Candidate mutations in a nanobody aimed at a C-5 cytosine-specific DNA methylase family protein from the Bacillus cereus group

The target is a C-5 cytosine-specific DNA methylase family protein from the Bacillus cereus group, and the sequence used may be a single domain of it: MYGINSLSKQQIESLREYMIIFENVEGLKNLKNKESLQEILYRFEKFLYQNEFILNFDYISWGKTEKVDRYIKNENVVKEANLITIKKLLTYHLRMNRFYEGYLCDVIYIGHMSCIIRRLMKIAKDTLNNN
The binder is a nanobody, numbered like the target sequentially along its chain, and the starting template is: QVQLVESGGGLVQAGGSLRLSCAASGFTISVWRMEWYRQAPGKEREGERVASIVGHGTRYADSVKGRFTISRDNAKNTVYLQMNSLKPEDTAVYYCNVRYILSPLEGIEYWGQGTQVTVSA

Computed backbone of the complex, before any changes:
């Protein structure tokens, strides 16, 4: 898909900020007066929607057909995913959080969310370099 | 084929320590949410979640914070609950629960049979 909106510099900086937060989430639990993980996740969800990272598609059927668990079990599969697939993964995880309390926290705690963000940033950087 | 085998329960005096183990077979625990629940005598509908672990994240009930430590050994496919400074109110049947985080709509979870912990005054 040539011509998919490339990420802006501001979007990339926001993604990097979230990646750092999610890689250090246990450290955040020990700091007084810090924003809670729930507050951070609320902002992250708004960020994803506002910046068109969330797609409207049959995520349940896609999750079964694509076997989403292989992305979670093998970070190398995420490292090779294209932009559309990354957006579908983000959408899948956000939607699944509605059915299972703490789901998105679990995705963060196992390192999967950071892996997704890192791949998204790599795609963005490669796009900028090819311009 | 999936099994959870709990061990390490027993009778201990107040102030003592016990280490519970939950050995899993038929799946790999690394991407599962592992939790310890307890059910005190006479409170059959009021099970308490005492600790949970997923990835690097741990959580504890206020009643056990600072005394209990949940941990896992991925090579042995086993989750542990180290219980220190035990009190009579910790007396309960302790259950290991695992929940697959990747398919929450399917509700895939497994329970062990429980192990009795009795703390005498």
């Amino acid at each position: 898909m040539y011509g998919i909106n490339s990420l802006s510099k501001q979007q990339i900086e926001s993604l990097r900020e979230y990646m750092i937060i999610f890689e250090n989430v246990e450290g955040l639990k020990n700091l007084k007066n810090k924003e809670s993980l729930q507050e951070i996740l609320y902002r992250f969800e708004k960020f994803l929607y506002q910046n068109e990272f969330i797609l409207n598609f049959d995520y349940i059927s896609w999750g079964k057909t694509e076997k989403v668990d292989r992305y979670i079990k093998n970070e190398n599969v995420v490292k090779e995913a294209n932009l559309i697939t990354i957006k579908k993964l983000l959408t899948y995880h956000l939607r699944m959080n509605r059915f299972y309390e703490g789901y998105l926290c679990d995705v963060i705690y196992i390192g999967h969310m950071s892996c997704i963000i890192r791949r998204l940033m790599k795609i963005a950087k490669d796009t900028l370099n090819n311009n | 084929q999936v099994q959870l085998v709990e061990s390490g329960g027993g009778l201990v005096q107040a102030g003592g320590s016990l280490r519970l183990s939950c050995a899993a077979s038929g799946f790999t625990i690394s991407v599962w949410r592992m939790e310890w629940y307890r059910q005190a005598p006479g409170k059959e509908r009021e099970g308490e979640r005492v600790a949970s672990i997923v990835g690097h994240g741990t959580r504890y009930a206020d009643s056990v914070k600072g005394r209990f430590t949940i941990s896992r050994d991925n090579a042995k496919n086993t989750v542990y609950l180290q219980m220190n400074s035990l009190k009579p109110e910790d007396t309960a049947v302790y259950y290991c629960n695992v929940r697959y985080i990747l398919s929450p709509l399917e509700g895939i979870e497994y329970w062990g049979q429980g192990t009795q912990v009795t703390v005498s005054a």
All structures and all changes in binding described here are computed by a model; none is measured in the lab.

The first candidate is Y100V/E106Y, and it seems to diminish affinity, by the model's estimate. Both residues sit in CDR3. In the template, the binder's Y100 hydrogen-bonds to the target's D69, while E106 only grazes the target's K64. Valine cannot form that side-chain hydrogen bond, and tyrosine gives up the negative charge facing a lysine. Neither new side chain is placed with confidence, so the model does not show what replaces the old contacts, and the pair cannot be separated. The template is unchanged.

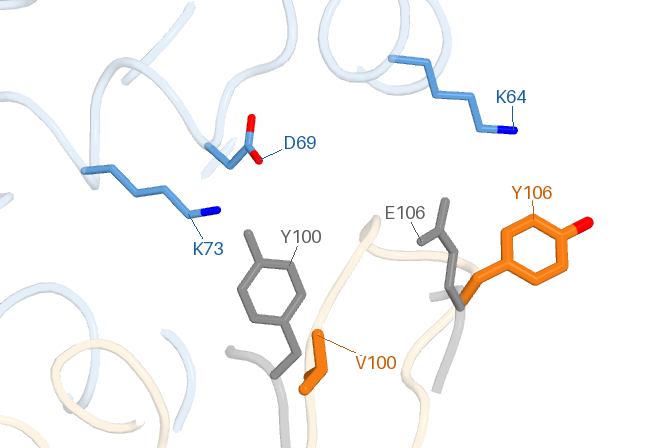
Close-up of Y100V/E106Y laid onto the earlier design's pose, with the old side chains in gray, the new ones in orange and the target's K64, D69 and K73 in blue. These views use one predicted model apiece and draw its polar contacts as dashes; the description keeps to bonds found in a majority of the models.

The V54G/G55W mutation is predicted to compromise affinity for the target. These neighbors lie in CDR2. V54 rests against the target's D106 and Y109, and G55 makes only slight contact with Y109 and I110. The double change removes the side chain at 54 and puts the largest one at 55. The loss of nonpolar surface at 54 is a plausible contributor, but the bulk of W55 could matter as much, and the model is unsure where either residue goes. The template stays as it was.

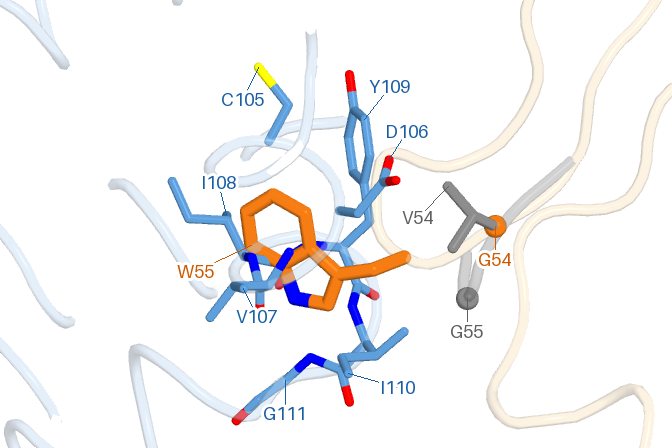
Close-up of V54G/G55W laid onto the earlier design's pose, with target residues C105 to G111 drawn, among them D106, Y109 and I110.

Model output for V54Y/P104L: impaired binding to the target. V54, in CDR2, again starts from its contact with D106 and Y109. P104, in CDR3, lies against the target's M96, Y100 and Y103, a largely nonpolar and aromatic patch. Both replacements are larger than the residues they displace, so crowding is a possible cause, though the uncertain placement of both side chains leaves this untested. Nothing here assigns the loss to one position. The template is retained.

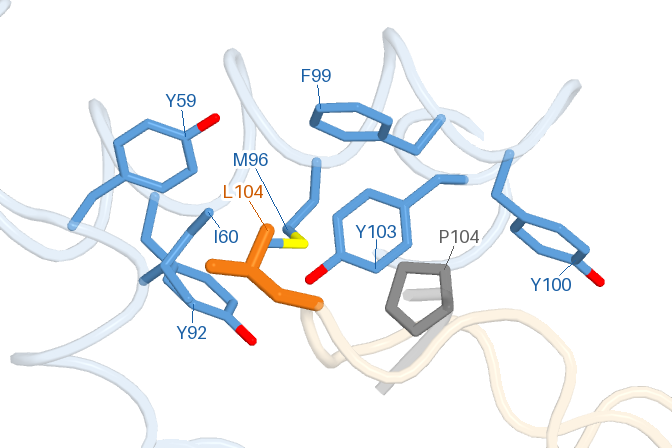
Close-up of P104L laid onto the earlier design's pose, with the target's Y59, I60, Y92, M96, F99, Y100 and Y103 drawn.

The next candidate is S103R, and its predicted consequence for complex formation with the target is a clear gain. S103 sits in CDR3 and has no lasting contact with the target in the template. Arginine at this position forms a salt bridge with the target's D69. Elsewhere, the side chain of the binder's R33, in CDR1, gains a hydrogen bond to the backbone of the target's E101. The likely reason for the gain is charge: a positive side chain now answers an acidic residue that the serine left unpaired. S103R is carried forward into the template.

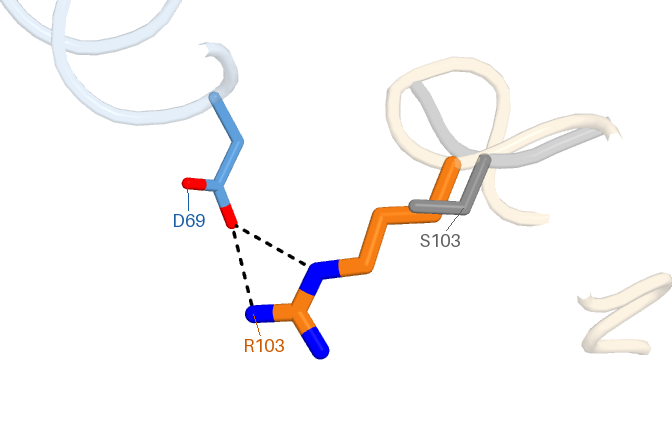
Close-up of S103R, with the target's D69 drawn.

The R103N/P104L variant's affinity for the target is estimated to be far lower than that of the template. R103 brings the salt bridge to D69. P104 touches M96, Y100 and Y103 and also makes a hydrogen bond through its backbone to the target's Y100. Asparagine is polar but uncharged, so it cannot keep the salt bridge, which probably accounts for part of the loss. Leucine at 104 may account for the rest, but the two changes come together and neither is modelled in a dependable position. The template keeps R103 and P104.

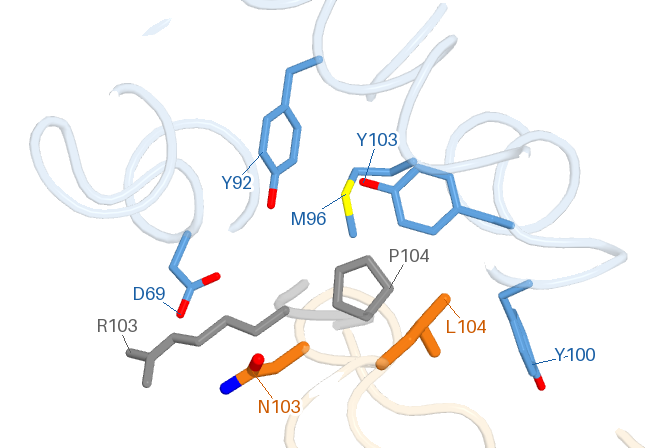
Close-up of R103N/P104L, with the target's D69, Y92, M96, Y100 and Y103 drawn.

After G55N/L102Q, the binder is expected to show a large loss in affinity relative to the template. G55 in CDR2 has only its faint contact with Y109 and I110. L102 in CDR3 does more, lying against the target's D69, I72 and K73. Glutamine is close to leucine in size but polar, so it is probably a poorer partner for the side chain of I72. Whether N55 adds to the damage cannot be told from this pair, and neither new residue settles into a trusted pose. The template does not change.

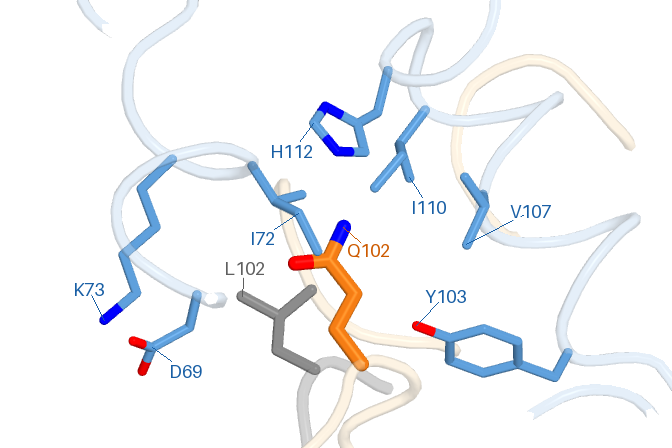
Close-up of L102Q from the G55N/L102Q candidate, laid onto the earlier design's pose, with the target's D69, I72, K73, Y103, V107, I110 and H112 drawn.

L102Q, now without a partner, seems to diminish affinity strongly in the model. The position and its starting contacts are those just described: D69, I72 and K73 of the target. With G55 intact, the predicted loss is still large, so the glutamine is enough to cause one without help from CDR2. Its polarity at a nonpolar contact remains the likeliest explanation, although the model again offers no reliable view of the new side chain. L102 stays in the template.

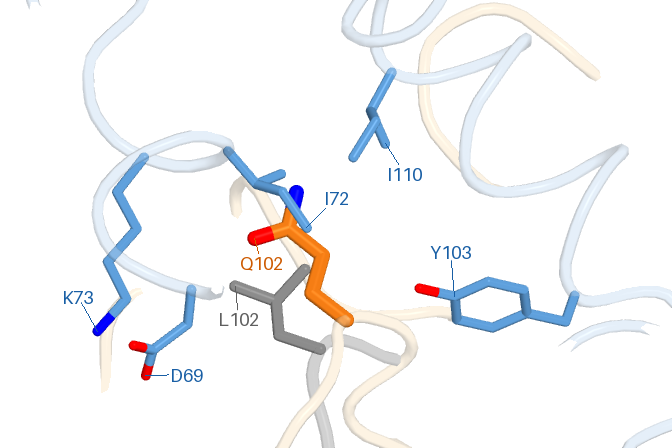
Close-up of L102Q alone, laid onto the earlier design's pose, with the target's D69, I72, K73, Y103 and I110 drawn.

The Y100N/P104G mutation is predicted to compromise affinity for the target severely. In the current template, the binder's Y100 hydrogen-bonds to the target's D69 and K73, and P104 keeps its contacts with M96, Y100 and Y103 along with its backbone hydrogen bond. Glycine has no side chain to lay against that patch, which may explain much of the loss. The asparagine shortens and changes the group at 100, and its share is unknown from this candidate. Both new residues are poorly defined. The template is kept.

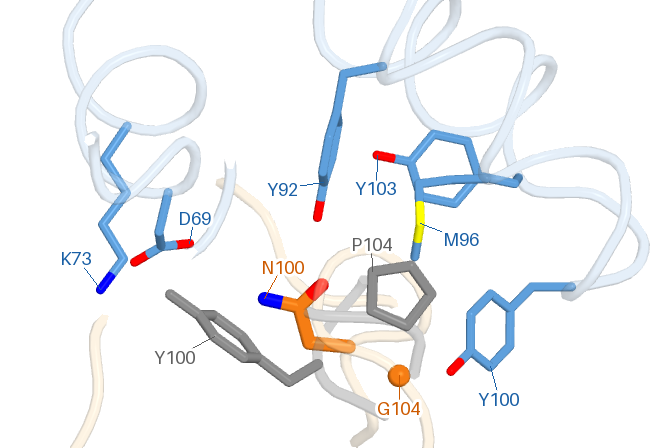
Close-up of Y100N/P104G, with the target's D69, K73, Y92, M96, Y100 and Y103 drawn.

Model output for L105M: essentially unaltered binding to the target. L105, in CDR3, touches the target's I60, M96, F99 and Y100 and hydrogen-bonds through its backbone to Y100. Methionine is modelled against M96 only, and R33 loses its hydrogen bond to the backbone of E101. On contacts alone a loss might be expected, and nothing in the modelled interface explains why none appears. Leucine and methionine are both nonpolar and similar in size, which may be why the exchange is tolerated. The template keeps L105.

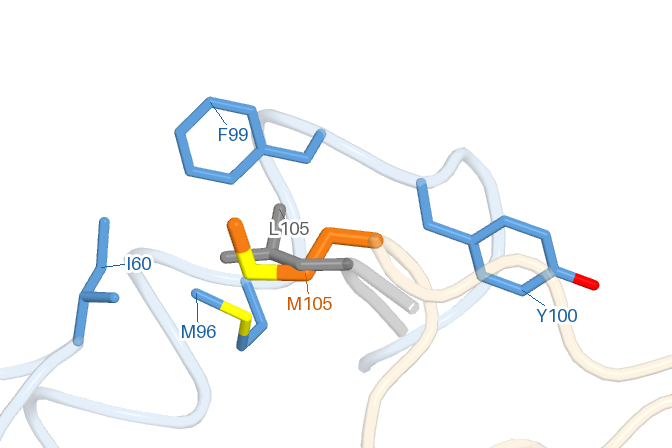
Close-up of L105M, with the target's I60, M96, F99 and Y100 drawn.

Y100N is next, on its own, and its predicted consequence for complex formation with the target is no real difference. The tyrosine's hydrogen bonds to D69 and K73 disappear, and the asparagine finds no steady contact in their place. Those hydrogen bonds therefore seem to contribute little to the prediction. The result also bears on Y100N/P104G: since N100 alone costs almost nothing, the glycine at 104, or its combination with N100, is the more likely source of that large loss. Y100 remains in the template.

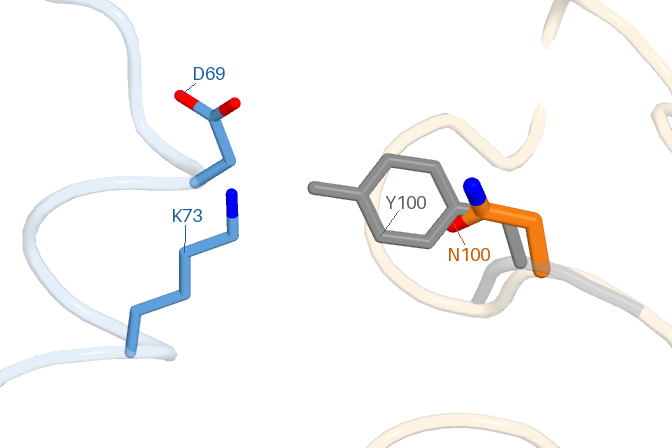
Close-up of Y100N alone, with the target's D69 and K73 drawn.

The V54I variant's affinity for the target is estimated to be close to that of the template. Isoleucine keeps the CDR2 contact with D106 and Y109 and extends it to I110. Meanwhile the binder's I101, in CDR3, gives up its own contact with I110 and picks up one with the target's Y100. The slightly larger nonpolar side chain fits, but what it gains may simply be offset by what I101 gives up. V54 stays.

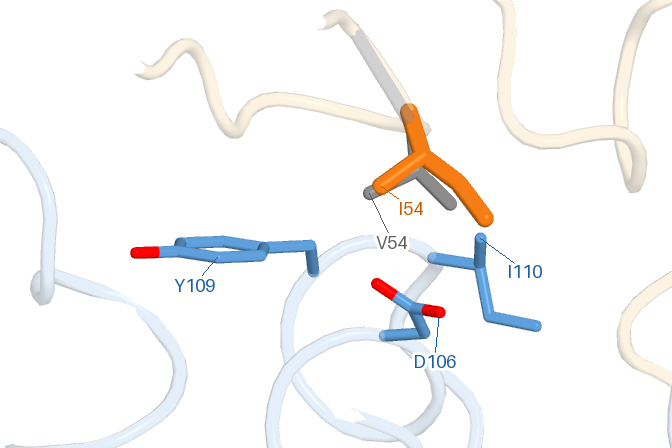
Close-up of V54I, with the target's D106, Y109 and I110 drawn.

After I29F/Y100S, the binder is expected to show a large gain in affinity over the template. I29, in CDR1, has no steady contact with the target, and neither does the phenylalanine that replaces it. At 100, in CDR3, the small serine drops the hydrogen bonds to D69 and K73 and just brushes the target's Y100. The one new contact is at R103, which now lies against D69 as well as pairing with its charge. A smaller residue at 100 may give R103 more room to do so, but the two mutations are not tested apart, and F29 could act through the binder itself. Both I29F and Y100S are carried forward.

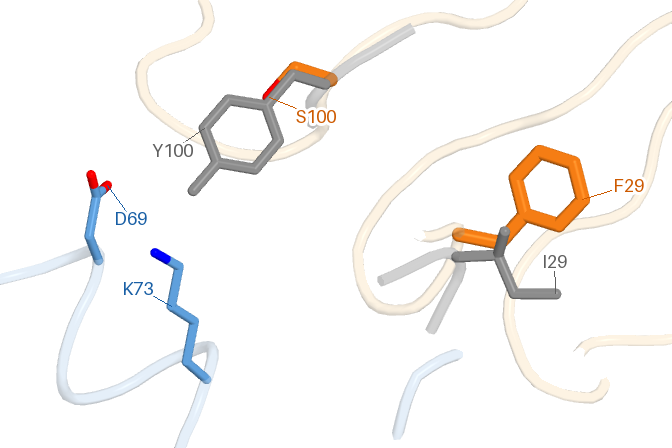
Close-up of I29F/Y100S, with the target's D69 and K73 drawn.

The V31M/R103N candidate seems to diminish affinity, according to the model. V31, in CDR1, only skims the target's I72, and the longer methionine makes fuller contact with it. At 103, asparagine still hydrogen-bonds to D69 but no longer offers a charge to pair with it. The likely inference is that a hydrogen bond is a weaker substitute for the salt bridge, and that the added contact at 31 does not make up the difference. The template keeps V31 and R103.

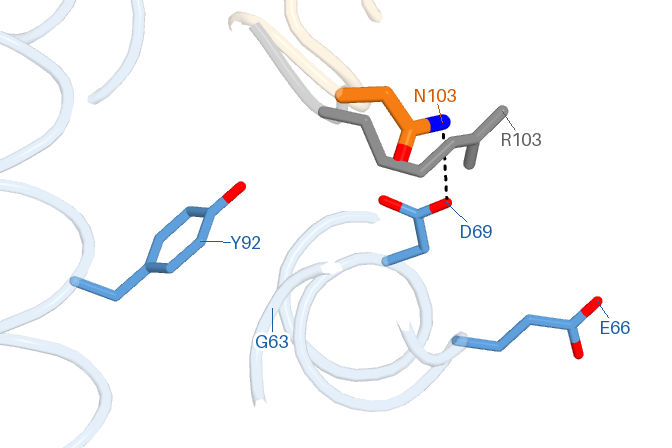
Close-up of R103N from the V31M/R103N candidate, with the target's G63, E66, D69 and Y92 drawn.

The V54L/I101L mutation is predicted to compromise affinity for the target. L54 holds on to D106 and reaches I110 but loses Y109. L101 keeps the CDR3 residue's contacts with Y103, D106 and I110 and adds the target's Y100. All four side chains are nonpolar, and the contacts listed are about as many as before, so they do not explain the loss. A difference in side-chain shape is possible, but which position is responsible stays open. The template is not altered.

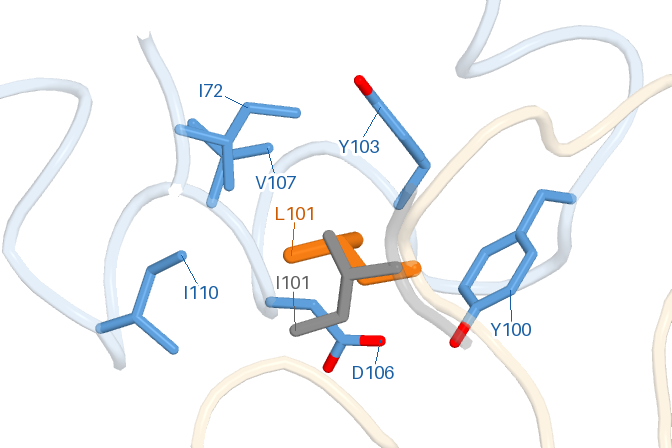
Close-up of I101L from the V54L/I101L candidate, with the target's I72, Y100, Y103, D106, V107 and I110 drawn.

Model output for S100D: severely impaired binding to the target. The aspartate has the same marginal contact with the target's Y100 as the serine. The change shows up nearby, where R103 loses both its salt bridge and its packing against D69. A negative charge at 100 probably competes with D69 for the arginine, or is repelled by D69 itself. The template retains S100.

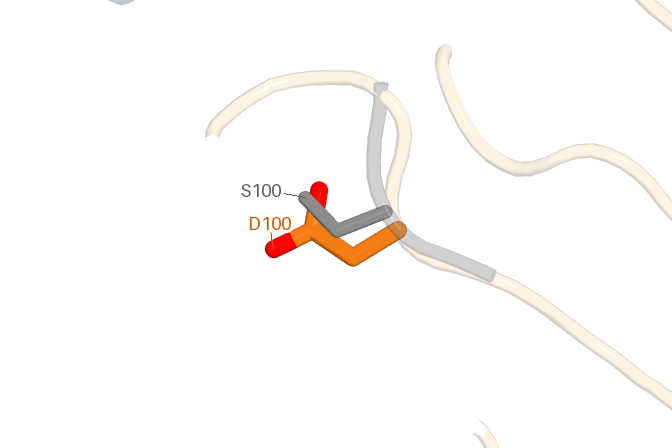
Close-up of S100D, in which no target residue lies close enough to be drawn.

L102E follows, and its predicted consequence for complex formation with the target is a loss. Glutamate still lies against D69 and I72, adds K73, and forms a salt bridge with that lysine; R59, in CDR2, also gains contact with Y109. Against this, the new negative charge sits close to the acidic D69. That repulsion, together with the polarity already unwelcome in L102Q, likely outweighs the new salt bridge. L102 is kept.

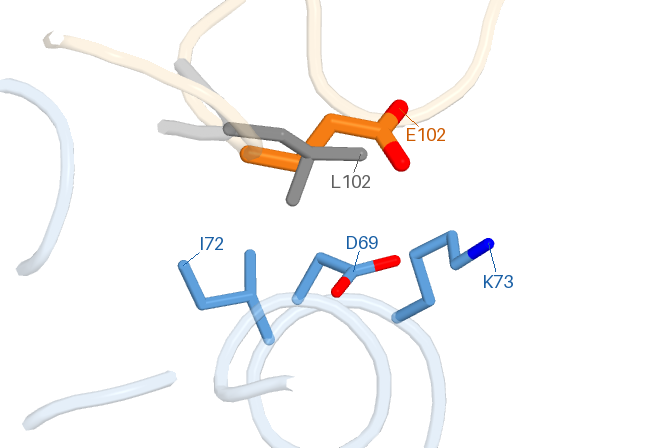
Close-up of L102E, with the target's D69, I72 and K73 drawn.

The R99K variant's affinity for the target is estimated to be close to that of the template. R99, in CDR3, lies against the target's Y100, and lysine does the same. Both side chains are long and positively charged, which probably explains why one can stand in for the other. The template keeps R99.

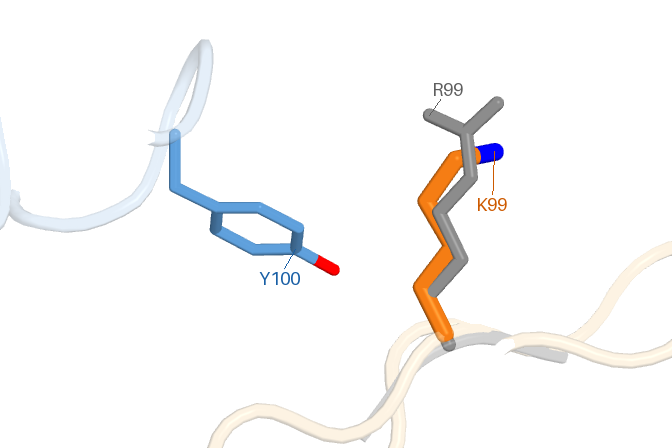
Close-up of R99K, with the target's Y100 drawn.

After P104T, the binder is expected to show a large loss in affinity relative to the template. This time the change at 104 stands alone, so the loss belongs to it. The proline's contacts with M96, Y100 and Y103 give way to a side chain the model cannot place reliably. Threonine is similar in size but more polar, and so is probably less at home against this patch. P104 stays.

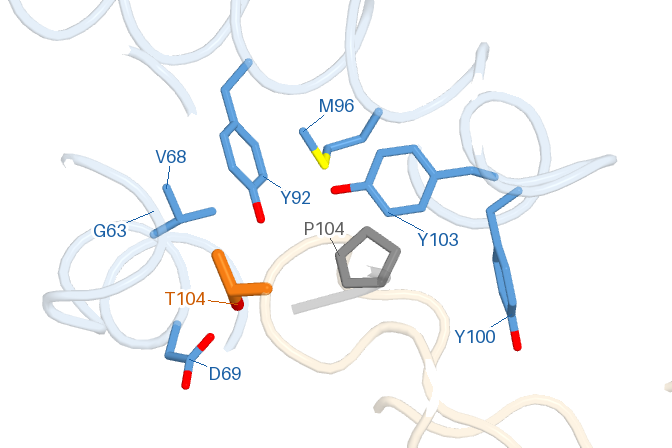
Close-up of P104T laid onto the earlier design's pose, with the target's G63, V68, D69, Y92, M96, Y100 and Y103 drawn.

The best design overall is the one carrying S103R, I29F and Y100S, predicted to bind far better than the starting nanobody, with an interface modelled at moderate confidence: QVQLVESGGGLVQAGGSLRLSCAASGFTFSVWRMEWYRQAPGKEREGERVASIVGHGTRYADSVKGRFTISRDNAKNTVYLQMNSLKPEDTAVYYCNVRSILRPLEGIEYWGQGTQVTVSA

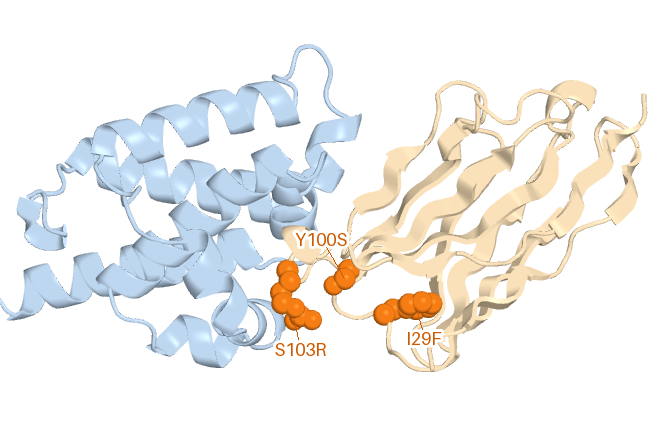
The whole final complex, with the target in pale blue, the binder in pale orange and the side chains that differ from the start shown as orange spheres.

Taken together, the predictions favor a binder whose CDR3 does most of the work. Position 103 wants a positive charge to pair with the target's D69; asparagine accompanies a loss both times it appears, though never alone. Position 102 wants a nonpolar side chain against I72, since both glutamine and glutamate lower predicted affinity on their own. Position 104 favors proline beside M96, Y100 and Y103: threonine alone is costly, and leucine and glycine appear only in losing pairs. Position 105 accepts leucine or methionine, and position 99 accepts arginine or lysine.

Position 100 needs no strong contact of its own. Asparagine is neutral there and serine is part of the largest gain, shared with I29F, but a negative charge beside R103 is best avoided. In CDR2, position 54 suits valine or isoleucine against D106 and Y109, while glycine, tyrosine and leucine are in doubt because each was tried only alongside another change. R33, in CDR1, pairs with the target's D106, and H56 and T58, in CDR2, hydrogen-bond through their backbones; these were never varied, so the advice to preserve them rests on the modelled contacts alone. The broader lesson is to match the target's acidic residues with positive charge, keep nonpolar side chains on its nonpolar and aromatic surface, and keep new negative charge away from D69.